Researcher: How does an antibody grip a helical face that mixes flexible, positively charged side chains with small and aromatic ones? The target is a TonB C-terminal domain-containing protein from Sphaerotilaceae.

Target sequence: MFERNKGAIYALYNRALREDPSLQGKVVLELKIAPAGDVVGVRIVSSELHASELEGKLLARVRQFDFGAKDVEQMVVSWPVDFLPS

Starting Fv, heavy (HC) and light (LC) variable domains: VH: EVQLVESGGGLVQPGGSLRLSCAASGFTVSSYDMNWVRQAPGKGLEWVSYILDGSSSTYYADSVKGRFTISRDNAKNSLYLQMNSLRAEDTAVYYCARETELESYDNSSFVMAYWGQGTLVTVSS VL: DIVMTQSPLSLPVTPGEPASISCRSSQSLLFGGFMILLDWYLQKPGQSPQLLIYLASKRASGVPDRFSGSGSGTDFTLKISRVEAEDVGVYYCMQSLKLFTFGQGTRLEIK

Modeller: The structures and binding effects here are a prediction model's best guesses, not measurements. Numbering is sequential along each chain, and residues without HC or LC belong to the target. Initially, HC D33 and HC D53 pair with R15, HC F110 lies against N14, R15 and R18, and LC F31 and LC F34 flank Y10.

Researcher: Should I prioritize LC G33E in CDR-L1?

Modeller: No, predicted binding falls sharply. The glycine only grazes S86, and with glutamate the complex cannot be placed reliably. The loop may need glycine's flexibility or small size.

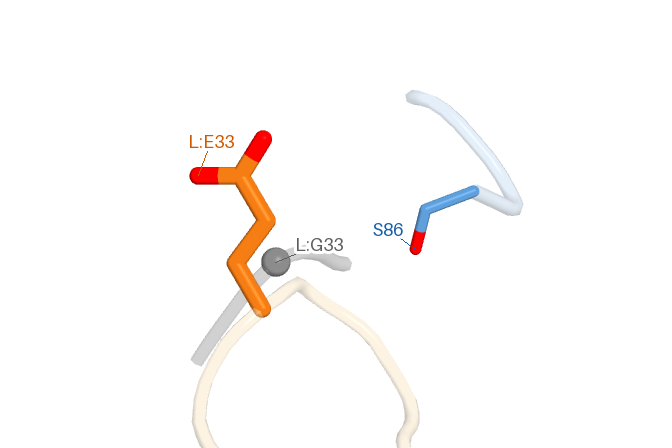
LC G33E near target S86, with old side chains gray, new ones orange and target residues blue. The close-ups each come from a single predicted structure, whose polar contacts are dashed; the text counts only contacts that most of the models share.

Researcher: What's the likely effect of HC Y59F with LC S96D?

Modeller: Likely a gain in binding, making this the baseline. HC F59 in CDR-H2 keeps its ring against R18 but gives up the hydrogen bond to that residue's backbone. LC D96 in CDR-L3 loses serine's backbone bond to R18 and only brushes N14 and R18. Negative charge near arginines may help, though the contacts don't explain the gain.

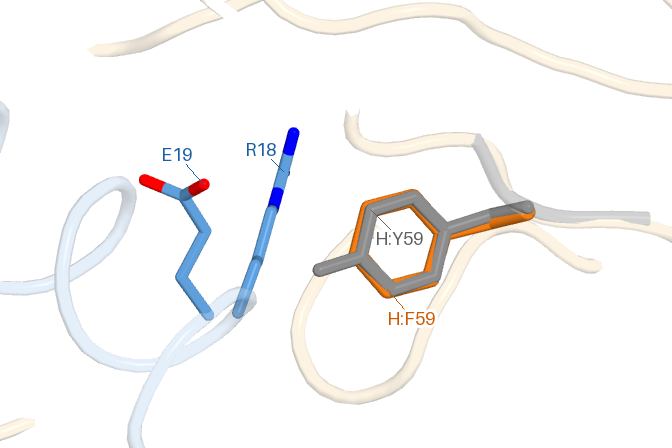
HC Y59F beside target R18 and E19.

Researcher: Is HC F110P with LC F31M and LC F34L predicted to improve on that?

Modeller: No, it is a large predicted step backward, with no trustworthy pose. HC F110 in CDR-H3 now covers A11, L12 and R15; LC F31 spans Y10, Y13, N14, L17 and P85; LC F34 meets K6, G7 and Y10. Removing three rings probably strips too much packing, and proline may distort its loop.

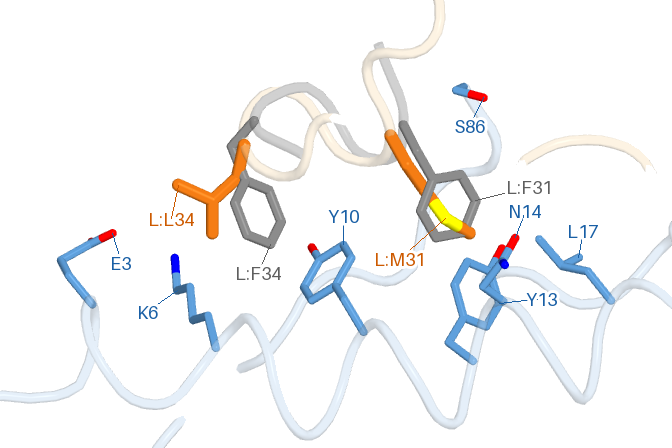
LC F31M and LC F34L near target K6, Y10, Y13, N14 and L17.

Researcher: Is the interaction likely to be reinforced by HC D53Y and HC F59W?

Modeller: No, likely left as is. Tyrosine turns a glancing contact with K57 into packing and a hydrogen bond, and tryptophan reaches E19 as well as R18. The added contact brings no net benefit, so neither is kept.

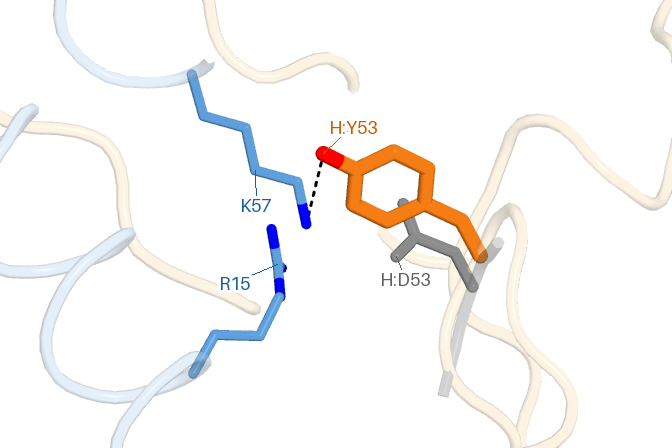
HC D53Y with target R15 and K57.

Researcher: Are HC E103S and LC M35S together expected to enhance or reduce affinity?

Modeller: Expected to reduce it. Either residue at HC 103 only skims R61 and Q64. LC M35 rests against Y10, whereas serine just reaches G7, and LC F31 and LC G32 both lose P85. Methionine may brace CDR-L1, though the lost charge could also matter.

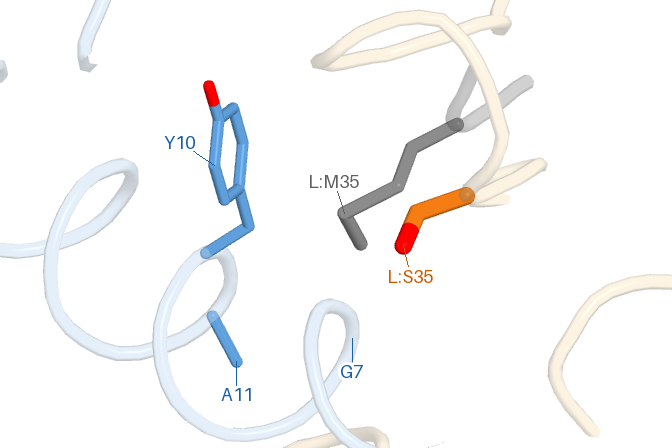
LC M35S near target G7, Y10 and A11.

Researcher: Does LC L99F make it bind better?

Modeller: Yes, predicted binding rises greatly, and this becomes the baseline. Leucine has no persistent contact by now, while phenylalanine lies against R18 and bonds to it through the backbone. An aromatic face suits arginine's flat, charged end, which plausibly steadies the complex: HC E101 and HC E103 also gain salt bridges to R61, and HC S108 meets A8.

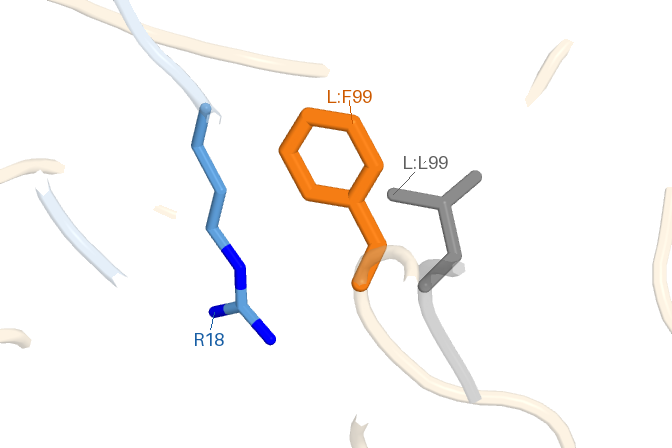
LC L99F beside target R18.

Researcher: Should I prioritize HC D53N, HC E101D and LC F100R together?

Modeller: No, predicted binding drops steeply. HC 53 trades what is now a salt bridge with K57 for a hydrogen bond to R15. The shorter HC D101 loses R61, and LC R100 replaces a ring against R18 with a like charge. The bridges from HC E99 to R15 and HC E103 to R61 also go. Poorer charge matching probably outweighs HC D33's new bridge to R18.

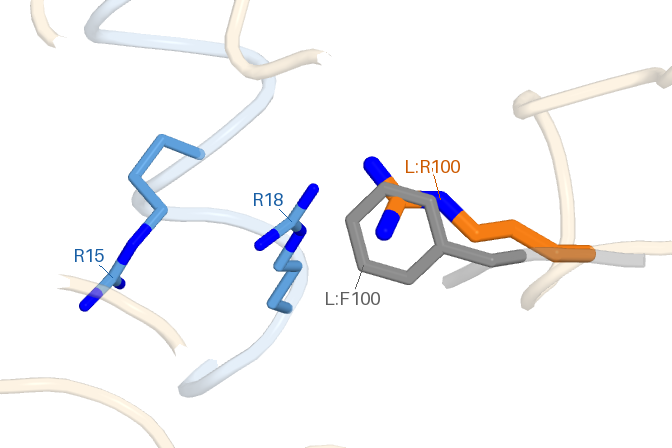
LC F100R with target R15 and R18.

Researcher: What's the likely effect of HC S57K, LC D96E and LC F100L?

Modeller: Likely a large loss, with a shifted pose. HC K57 still contacts E19, but bonds to its backbone rather than forming a salt bridge. LC D96 bridges R15 and R18 in the baseline, whereas the longer glutamate only grazes N14. LC L100 loses the ring's hold on R18, and the bridges to K57 and R61 from HC D53 and HC E101 disappear. No single mutation can be blamed.

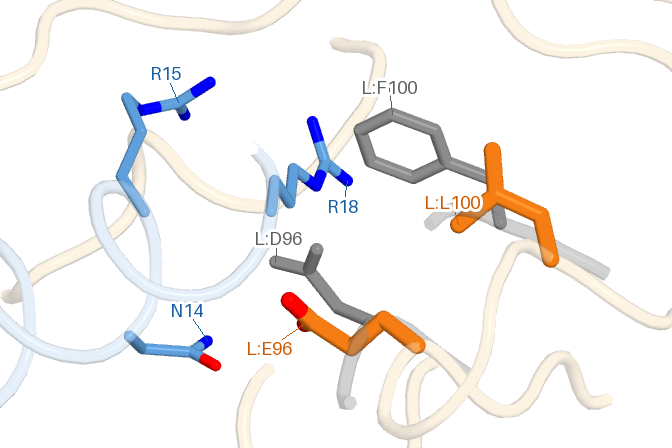
LC D96E and LC F100L near target N14, R15 and R18.

Researcher: Is LC F31Y predicted to be an improvement?

Modeller: No, a major predicted setback that leaves the pose uncertain. Phenylalanine nestles among Y10, Y13, N14, L17 and P85. Tyrosine adds only a hydroxyl, so this largely nonpolar spot probably lacks room or a bonding partner for it.

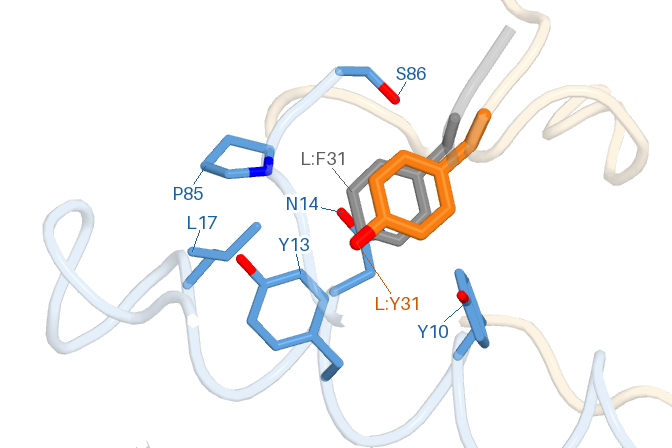
LC F31Y among target Y10, Y13, N14, L17 and P85.

Researcher: Are HC S109F, LC G32Q and LC D96N likely to reinforce the interaction?

Modeller: Yes, likely reinforced, and all three join the baseline. HC F109 covers A11 and N14, where serine hardly reached A11. LC Q32 exchanges glycine's backbone bond with P85 for one to the L84 backbone, and lies against Y10, Y13 and L84. LC N96 gives up both arginine bridges, but HC E99 picks up R18. LC F31 loses P85, and LC M35 moves from Y10 and A11 to G7. The new packing presumably outweighs these losses.

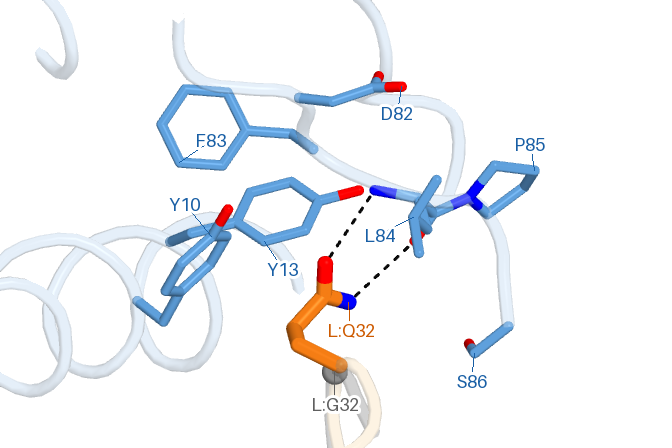
LC G32Q near target Y10, Y13, L84 and P85.

Researcher: Is HC D53I expected to enhance or reduce affinity?

Modeller: Expected to do neither, so aspartate stays. Isoleucine loses the K57 salt bridge and makes only slight contact. That bridge seems to be worth little, perhaps because water competes for both charges.

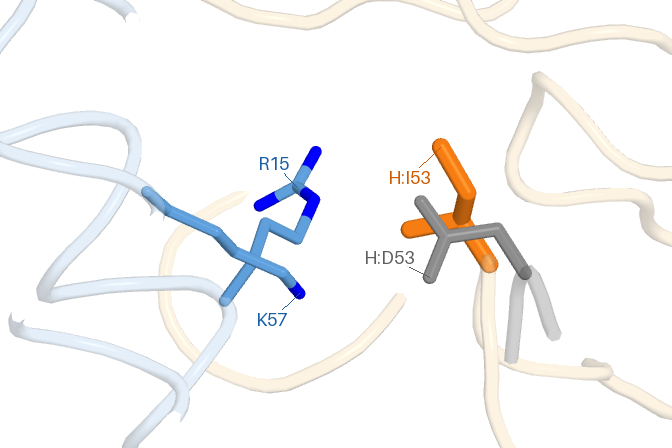
HC D53I with target R15 and K57.

Researcher: Do HC Y105F and HC S108A make it bind better?

Modeller: No, it is predicted to bind worse. Both CDR-H3 positions stay in contact, but HC F105 loses the hydrogen bond to R4 and HC A108 the one to the A8 backbone. At least one of those hydroxyls appears useful.

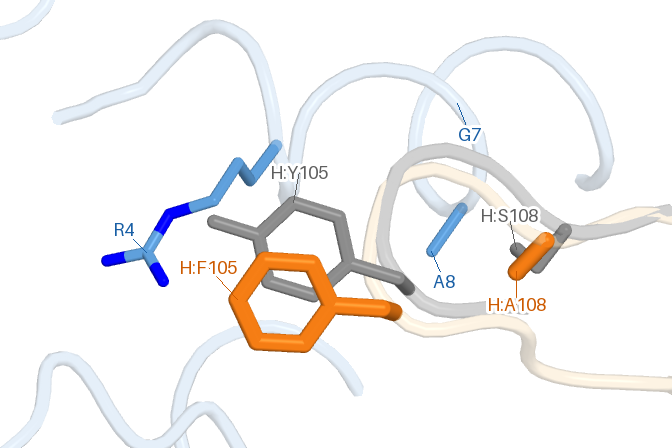
HC Y105F and HC S108A near target R4, G7 and A8.

Researcher: Should I prioritize LC F31L, LC L37I and LC F99L together?

Modeller: No, predicted binding falls. LC L31 keeps Y10 and N14 but loses Y13 and L17, while LC Q32 also loses Y13. LC I37 drops a faint contact with N14. LC L99 still touches R18, but undoes an earlier gain. Leucine probably covers these surfaces less well than a ring.

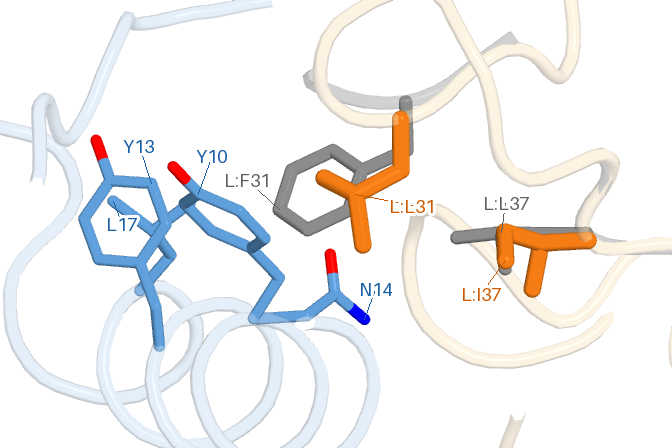
LC F31L and LC L37I near target Y10, Y13, N14 and L17.

Researcher: What's the likely effect of HC D53Q with LC L37Y?

Modeller: Likely a large loss. Glutamine leaves K57 to bond with R15. LC Y37 presses against N14, which leucine only brushed, and HC F109 loses both A11 and N14. Since isoleucine was tolerated at HC 53, I suspect crowding by tyrosine, although both variants that turn HC 53 toward R15 fare badly.

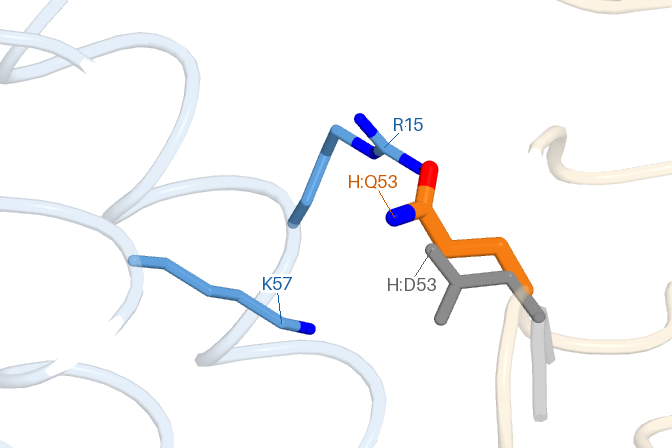
HC D53Q with target R15 and K57.

Researcher: Is HC D33Y in CDR-H1 predicted to beat the baseline?

Modeller: No, the prediction is roughly equal, and it isn't kept. Salt bridges to R15 and R18 give way to a ring against R15, while LC M35 shifts from G7 to Y10. Aromatic packing may compensate for the lost charge pairing.

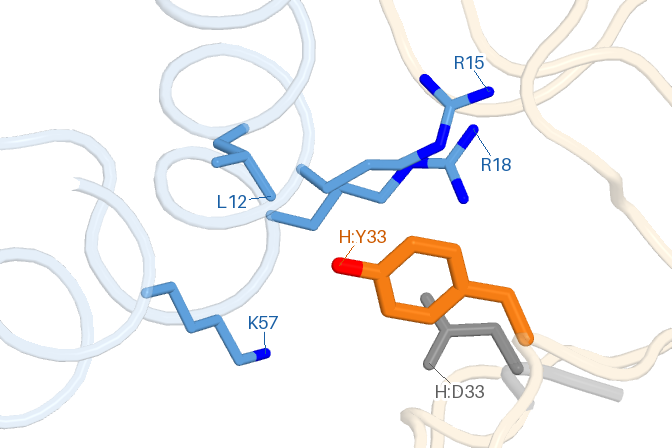
HC D33Y among target L12, R15, R18 and K57.

Researcher: Are HC Y50W, HC F110S and LC F34L likely to reinforce the interaction?

Modeller: No, likely badly undermined, with no dependable pose. HC Y50 borders R18, where tryptophan may be too bulky. The other mutations remove rings from A11, L12 and R15, and from K6, G7 and Y10. This echoes the earlier round that replaced both rings, without separating their roles.

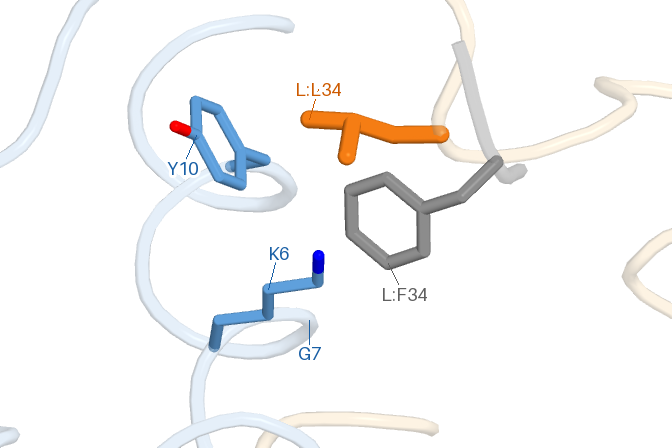
LC F34L laid onto the earlier design's pose, with target K6, G7 and Y10.

Researcher: Are HC D106S and LC F99L together expected to enhance or reduce affinity?

Modeller: Expected to reduce it. HC 106 only skims E3 and R4 either way. LC L99 loses steady contact with R18, and LC L97 loses its backbone bond to N14. Given phenylalanine's earlier benefit alone, its removal is the likelier cause.

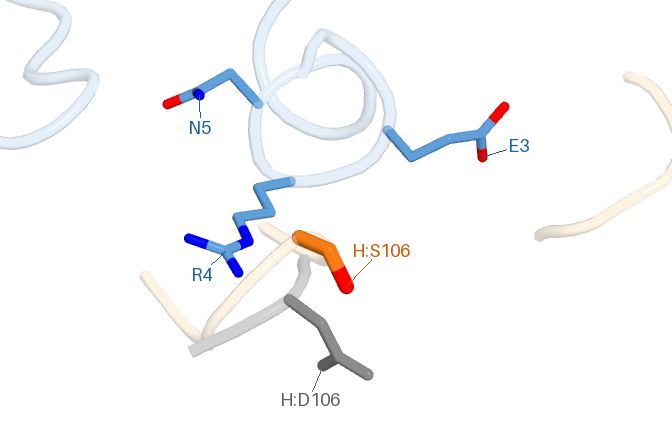
HC D106S near target E3, R4 and N5.

Researcher: Do HC F109S and HC F110H make it bind better?

Modeller: No, predicted binding is weaker. HC S109 loses N14 and scarcely reaches A11, while HC H110 keeps A11 and R15 but loses L12. Smaller, more polar side chains probably cover this part of the helix less well.

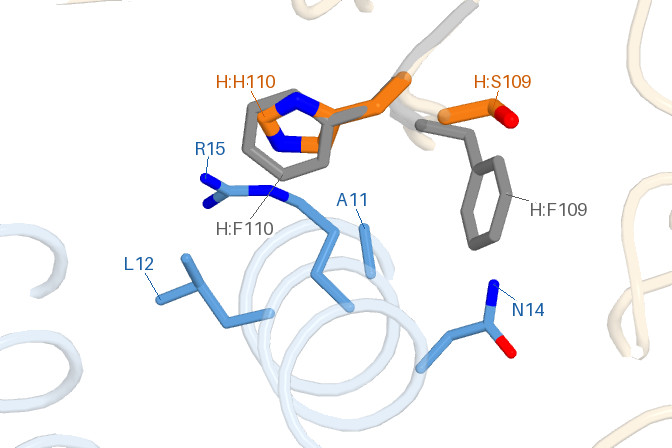
HC F109S and HC F110H near target A11, L12, N14 and R15.

Researcher: Which design comes out best overall?

Modeller: The one carrying HC Y59F, HC S109F, LC G32Q, LC S96N and LC L99F. It has a confident modelled interface and is predicted to bind far better than the start.

Its sequence: VH: EVQLVESGGGLVQPGGSLRLSCAASGFTVSSYDMNWVRQAPGKGLEWVSYILDGSSSTFYADSVKGRFTISRDNAKNSLYLQMNSLRAEDTAVYYCARETELESYDNSFFVMAYWGQGTLVTVSS VL: DIVMTQSPLSLPVTPGEPASISCRSSQSLLFQGFMILLDWYLQKPGQSPQLLIYLASKRASGVPDRFSGSGSGTDFTLKISRVEAEDVGVYYCMQNLKFFTFGQGTRLEIK

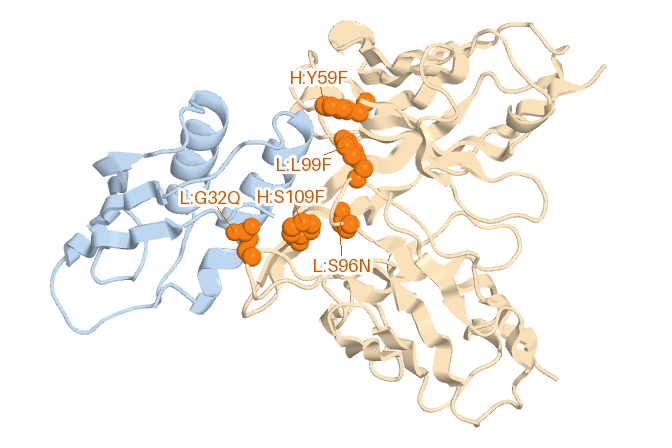
The final complex, target pale blue and binder pale orange, with side chains that differ from the start as orange spheres.

Researcher: So what does this target want from a binder?

Modeller: The predictions favor aromatic rings along the helix. R18 is surrounded by HC Y50, HC F59, LC F99 and LC F100, with the clearest evidence for LC F99. HC F109 and HC F110 cover the stretch from A11 to R15, while LC F31 and LC F34, joined by LC Q32, enclose Y10.

They also favor acids at HC 99, 101 and 103 facing R18 and R61, and hydroxyls at HC 105 and 108, though that evidence comes from combined mutations. The salt bridges from HC D33 and HC D53 appear replaceable.

They argue against a hydroxyl on the LC 31 ring and glutamate at LC 33 and, less certainly, against bulk at LC 37, positive charge beside R18, or shrinking the rings that cover the helix.